# Editing a minibinder against a Prevotellaceae lipocalin-like protein

The target is a lipocalin-like domain-containing protein from Prevotellaceae.

Target sequence: MLMLLWCIVSLNSVYAANEAHVGDRVAYSGTLTRVYMNGEKASGQAVKAFVTKTSEHTYTIELQEFKAGKMPGTIQVIAKDVSVSADGSFNMPSMQNIIMLKLFVLFKTKSSFNASLSGTITSDGRLTFTVTSVNAKYFGIPFKAIVTFKGHR

Starting binder: MKKYTFEEMDEAIEEILEIIIYRALDVKENKEEKDKFLSKQVKKAKKFVKKKAKKKGYKSGKEISEKEFLQLLEEFLKKEGKKYGVEVELIDNQ

Modelled complex:
Amino acid sequence: MLMLLWCIVSLNSVYAANEAHVGDRVAYSGTLTRVYMNGEKASGQAVKAFVTKTSEHTYTIELQEFKAGKMPGTIQVIAKDVSVSADGSFNMPSMQNIIMLKLFVLFKTKSSFNASLSGTITSDGRLTFTVTSVNAKYFGIPFKAIVTFKGHR
Amino acid sequence: MKKYTFEEMDEAIEEILEIIIYRALDVKENKEEKDKFLSKQVKKAKKFVKKKAKKKGYKSGKEISEKEFLQLLEEFLKKEGKKYGVEVELIDNQ
């Protein structure tokens, strides 16, 4: 009886700590603590990010579409197969085409840019990351974007 | 329906490209670099649109519809956008 109860409690503790499964899309509610787009923009807006486990050590990290400053359009971040270390940290110096820019001014424009991605996913349900554009140009004009998300599940 | 002379198209191209290319991104910095690039793109667009309009039988002083003007500008923006990885589509409400 006591030995079986100990096994049940230990199994439940281990199972609860490792409930994330490949394909599960987990929402994090948070704010943008920095929005830079060719100049500092207002920050603090409430947004959601999403983390989907894609393998034992990789995750897709998404930031919902949001409006930077008064832009007539949106920025979105989709970073697929981010390598996450055992301590929950990740640091990708240049991922291809993870910043998506959409503008709607007489014409619909859609473009994507390479960016660095660094941050942490903690076991206690916190997510923090910064995305920084890398050599990005929109019609030949430098597009400098820095976006920081901080949130929890 | 609004119609454009070649002179009116040139003026509209300047404003439209300024809006699409860098006002939409709320760019406040590096005015000199932006003005240089914008000026280059505006010159290319004016030349392209005028050349295409003439091939369709329009002459200097003859008016072209807003829809046809924007379609010619769309052709330019799609061509130029490919160089920069930008997909372009005219917003068509009609």

Every structure and binding outcome here is predicted by computation, not measured.

## Variant 1: A24L, E29W and L70F

With A24L, E29W and L70F on the binder, predicted binding is down against the starting design, which remains the current lead. In the binder's first helix, Ala24 rests against target Pro72 and Leu103. Leucine keeps these contacts and reaches target Val105, which binder Ile20 no longer touches. The new loop residue Trp29 meets target Ile141, while position 70 in the third helix still only grazes target Phe107. Crowding at position 24 is plausible, but the edits' effects cannot be separated.

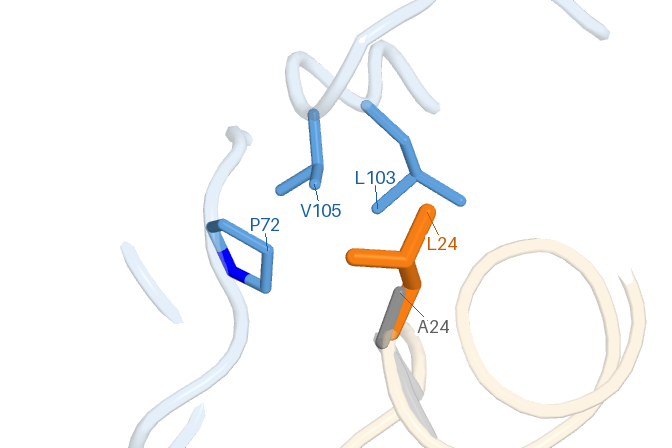
A24L beside target Pro72, Leu103 and Val105, with the old side chain gray, the new one orange and target residues blue. These views use one predicted model apiece and draw its polar contacts as dashes; the text follows the consensus of the predictions, so the two can differ.

## Variant 2: L25F

Applied to the current lead, L25F strongly disfavors predicted binding. Leu25, in the binder's first helix, nestles among target Met37, Leu101, Leu103, Tyr138 and Phe143. With phenylalanine, no reliable complex emerges. Both side chains are hydrophobic, so the likely problem is shape: a broad, rigid ring may not fit where leucine does.

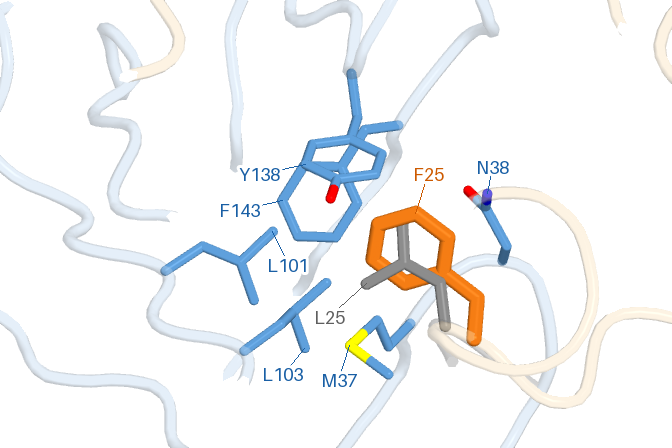
L25F among target Met37, Leu101, Leu103, Tyr138 and Phe143.

## Variant 3: L73F, E74D and E87Q

Introduce L73F, E74D and E87Q, and you get a decline in modelled binding. Positions 73 and 74 in the binder's third helix still touch target Phe107, and strand position 87 keeps its backbone hydrogen bond with target Lys110. Elsewhere, binder Glu89 gains contact with target Lys108, while binder Ile91 loses target Phe104. These small shifts do not clearly explain the decline.

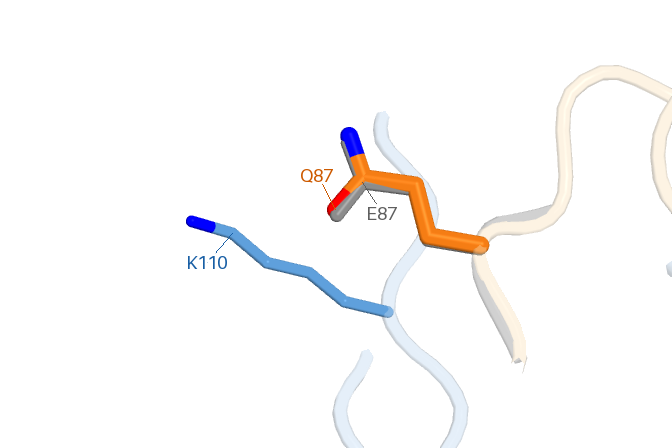
E87Q next to target Lys110.

## Variant 4: K34R

As for K34R, predicted binding is essentially unaffected. Lys34, in the binder's second helix, has no consistent partner on the target, whereas arginine reaches target Ile141. An added contact need not bring a benefit, and the current lead keeps its lysine.

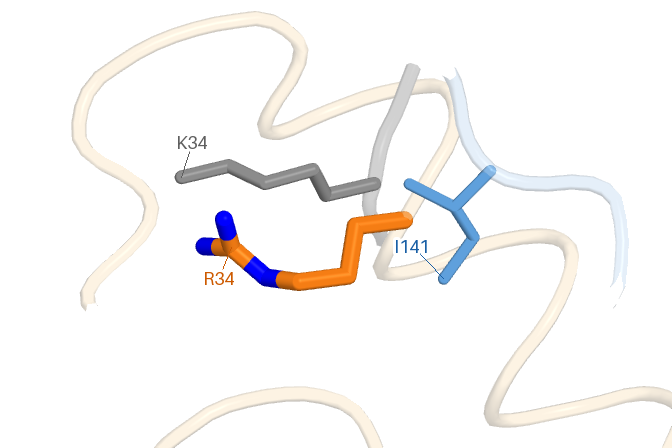
K34R next to target Ile141.

## Variant 5: A24S

A24S on the binder leaves computed binding about level with the current lead. Serine touches target Pro72 and Leu103 just as alanine does, suggesting that this nonpolar spot tolerates a hydroxyl on a small side chain. The edit is not carried forward.

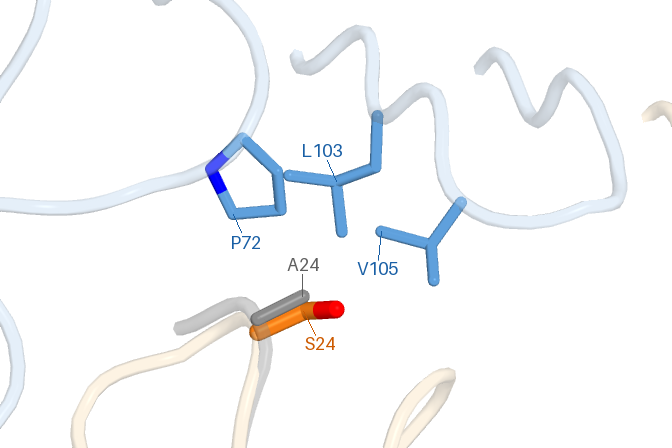
A24S beside target Pro72, Leu103 and Val105.

## Variant 6: A24Y

Made in the current lead, A24Y is predicted to weaken binding sharply. Alanine offers only a methyl group to target Pro72 and Leu103, and with tyrosine the binder cannot be placed with confidence. Since serine's hydroxyl is tolerated, the ring's bulk is the likelier cause.

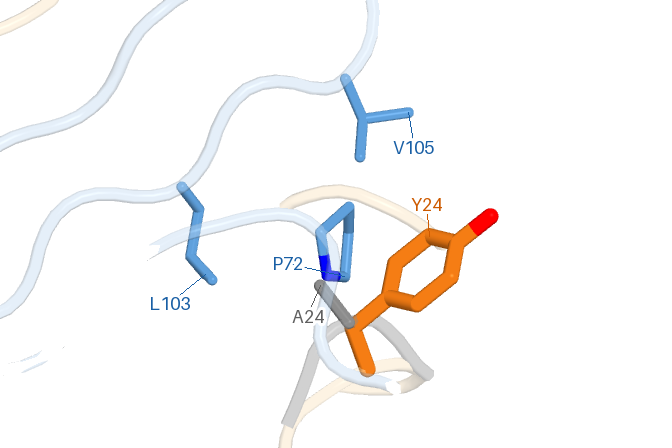
A24Y beside target Pro72, Leu103 and Val105.

## Variant 7: I21V and E87F

Bring in I21V and E87F, and expected binding declines. Ile21, in the binder's first helix, spans target Phe139 and Ile141, but the shorter valine retains only the latter. Binder Phe87 preserves the backbone bond with target Lys110 and also leans against that residue. The lost hydrophobic contact may outweigh this gain, though neither edit is tested alone.

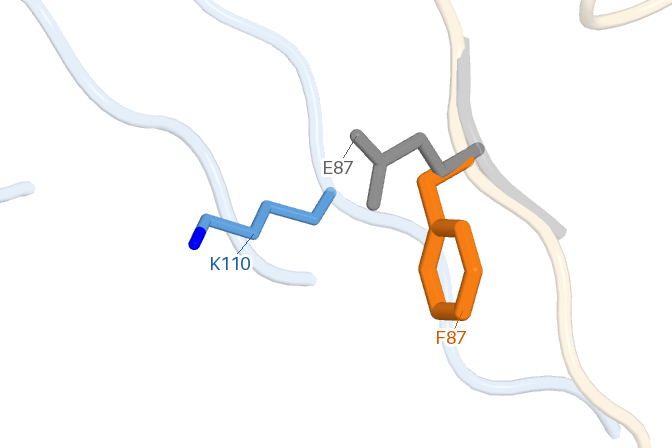
E87F next to target Lys110.

## Variant 8: A24F

With A24F, predicted binding suffers badly. Alanine's fit against target Pro72 and Leu103 gives way to an uncertain binding arrangement. Phenylalanine lacks tyrosine's hydroxyl yet fares similarly, supporting the inference that this site has little spare room.

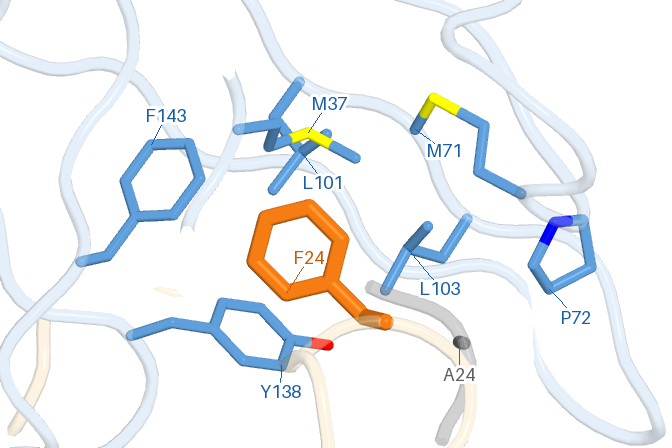
A24F with surrounding target residues, including Pro72, Leu103, Tyr138 and Phe143.

## Variant 9: I21N, E80G and E89D

With I21N, E80G and E89D on the binder, modelled binding falls far below the current lead, and the complex is too uncertain to interpret. Asparagine puts a polar amide where binder Ile21 meets nonpolar target Phe139 and Ile141. Glycine may loosen the third helix, where binder Glu80 brushes target Phe139. Aspartate, a poor strand former, may disturb the backbone pairing of binder position 89 with target Lys108. Any of these could contribute.

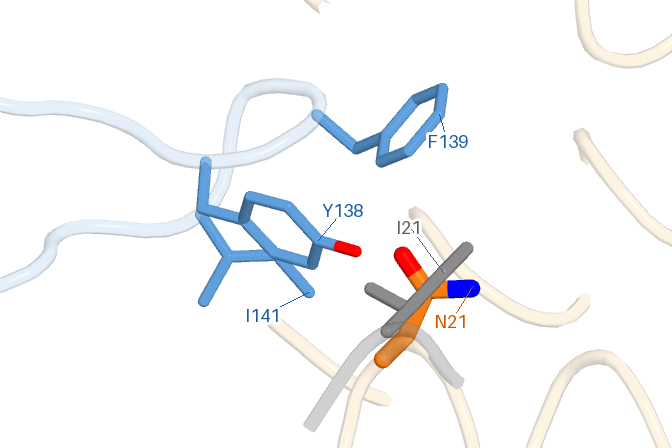
I21N near target Tyr138, Phe139 and Ile141.

## Variant 10: A24V, G85D and E89R

Applied together to the current lead, A24V, G85D and E89R disfavor predicted binding. No dependable structure results, so explanations rest on the old contacts. Branched valine may crowd target Pro72 and Leu103. Replacing binder Gly85 could strain the loop that skims target Lys110 and Ser111, and binder Arg89 brings positive charge near target Lys108. The individual effects remain unresolved.

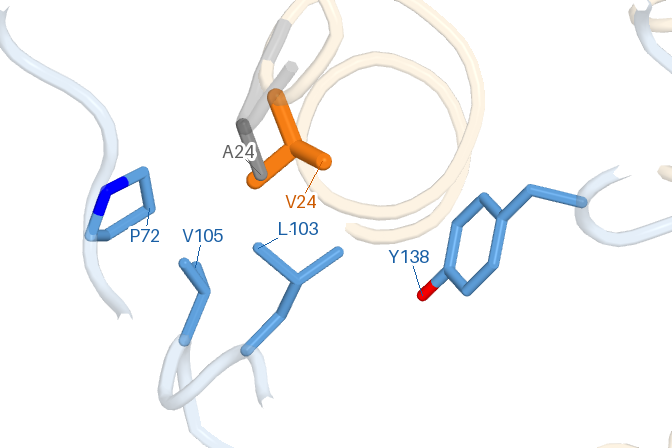
A24V near target Pro72, Leu103, Val105 and Tyr138.

## Variant 11: V86I and E87W

Introduce V86I and E87W, and the result is an improvement in predicted binding, making this variant the current lead. In the loop before the binder's strand, Val86 touches target Thr109, Tyr138 and Phe139, and isoleucine extends that reach to target Ser111. Binder Trp87 keeps the backbone bond and lies against target Lys108 and Lys110, whose long carbon chains can suit an aromatic ring.

Farther away, binder Lys28 gains a backbone hydrogen bond with target Asn38, binder Glu29 meets target Gly39, and binder Phe37 trades target Phe139 for Pro142. Fuller packing may explain the gain, but the credit belongs to the pair.

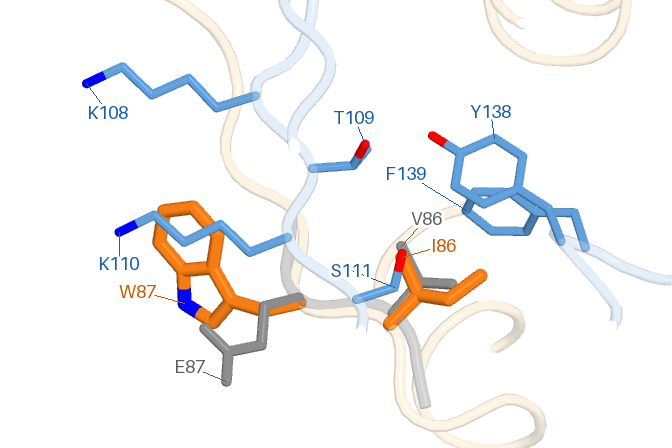
V86I and E87W with target Lys108, Thr109, Lys110, Ser111, Tyr138 and Phe139.

## Variant 12: L70E and L77K

In the case of L70E and L77K, computed binding suffers greatly, and no trustworthy placement is found. Within the binder's third helix, Leu70 only skims target Phe107, whereas Leu77 sits against target Phe107 and Phe139. Burying a charge among these rings is probably costly, although the paired edits prevent blaming position 77 alone.

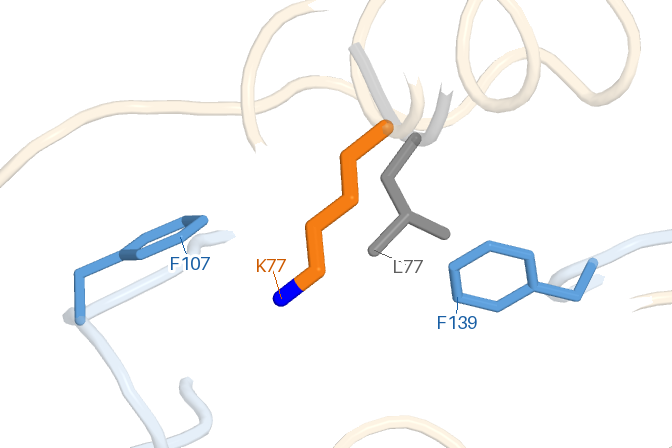
L77K beside target Phe107 and Phe139.

## Variant 13: I21L, L70F and W87E

I21L, L70F and W87E on the binder raise predicted binding above the current lead, and all are carried forward. Binder Leu21 keeps target Phe139 and exchanges target Ile141 for Tyr138, so its different branching may suit these aromatic neighbors. Binder Phe70 remains at the fringe of target Phe107. Elsewhere, the backbone of binder Leu25 gains a hydrogen bond to target Asn38, and binder Ile20 loses target Phe107.

Restoring binder Glu87 gives up the tryptophan's packing but preserves the backbone bond with target Lys110. The large ring thus appears dispensable in this combination.

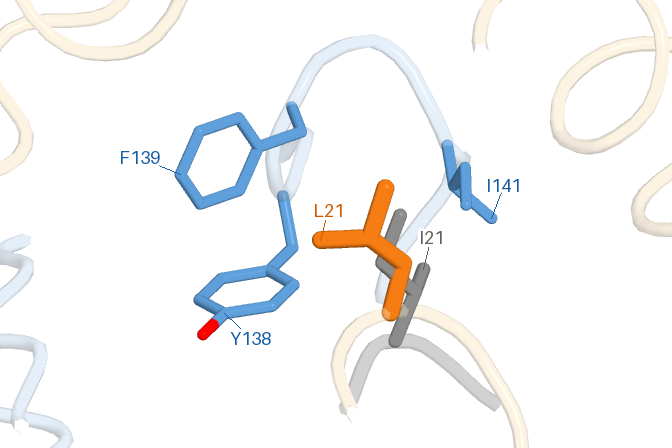
I21L near target Tyr138, Phe139 and Ile141.

## Variant 14: K28E

Applied to the current lead, K28E favors predicted binding and is kept. This binder loop position retains its backbone hydrogen bond with target Asn38, and glutamate adds a salt bridge to target Lys41, which also pairs with binder Asp26. Here the edit stands alone, and the likely explanation is that a negative charge complements the target's lysine where a positive one could repel it.

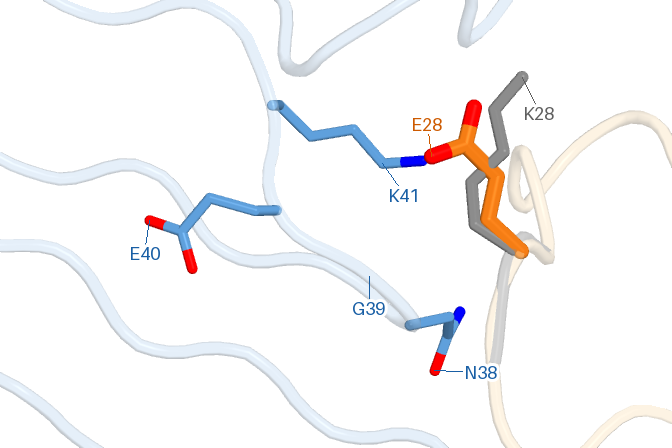
K28E beside target Asn38, Gly39, Glu40 and Lys41.

## Variant 15: L21M, D26N and V27R

Add L21M, D26N and V27R, and you get weaker predicted binding, so the current lead stands. Binder Met21 swaps target Tyr138 for Ile141. In the binder's loop, neutral Asn26 still touches target Lys41 but loses the salt bridge and backbone hydrogen bond to it. Position 27 leaves target Asn38, its arginine reaching target Ile141 and the backbone of Pro142.

Binder Glu28 also loses its backbone bond with target Asn38. Weaker anchoring of this loop may outweigh new packing by binder Tyr22 and Leu25, though no single edit is isolated.

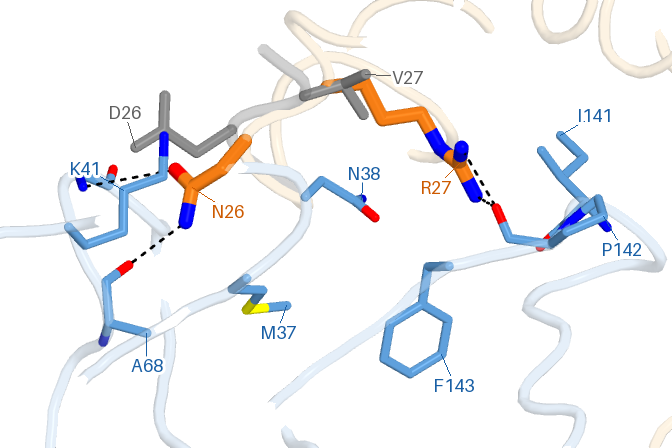
D26N and V27R with target residues including Asn38, Lys41, Lys70, Ile141 and Pro142.

## What this target wants from a binder

The best design is variant 14, which carries I21L, K28E, L70F and V86I. It is predicted to bind far better than the start, with a confidently modelled interface.

Final binder: MKKYTFEEMDEAIEEILEIILYRALDVEENKEEKDKFLSKQVKKAKKFVKKKAKKKGYKSGKEISEKEFFQLLEEFLKKEGKKYGIEVELIDNQ

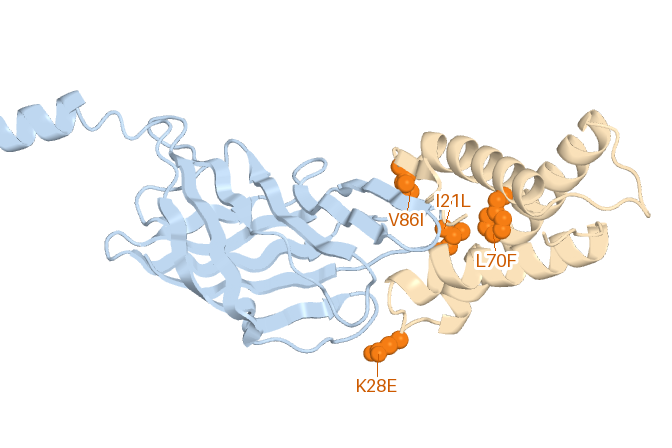
The final complex, with the target pale blue, the binder pale orange and side chains that differ from the start shown as orange spheres.

The predictions favor hydrophobic side chains of well-matched size: binder Leu21 and Ile86 against target Tyr138 and Phe139, binder Leu25 against target Tyr138 and Phe143, and binder Leu73 and Leu77 against target Phe107. Binder position 24, beside target Pro72, does best with small alanine or serine.

Around this core, they favor acidic binder residues 26 and 28 facing target Lys41. Binder positions 87, 89 and 91 pair through their backbones with target Lys110, Lys108 and Leu106, and the bond at 87 survives varied side chains.

The clearest changes to avoid, each tested alone, are aromatic rings at binder positions 24 and 25. Combined edits also caution against a shorter or polar residue at 21, charges at 70 and 77, and removing the negative charge at 26.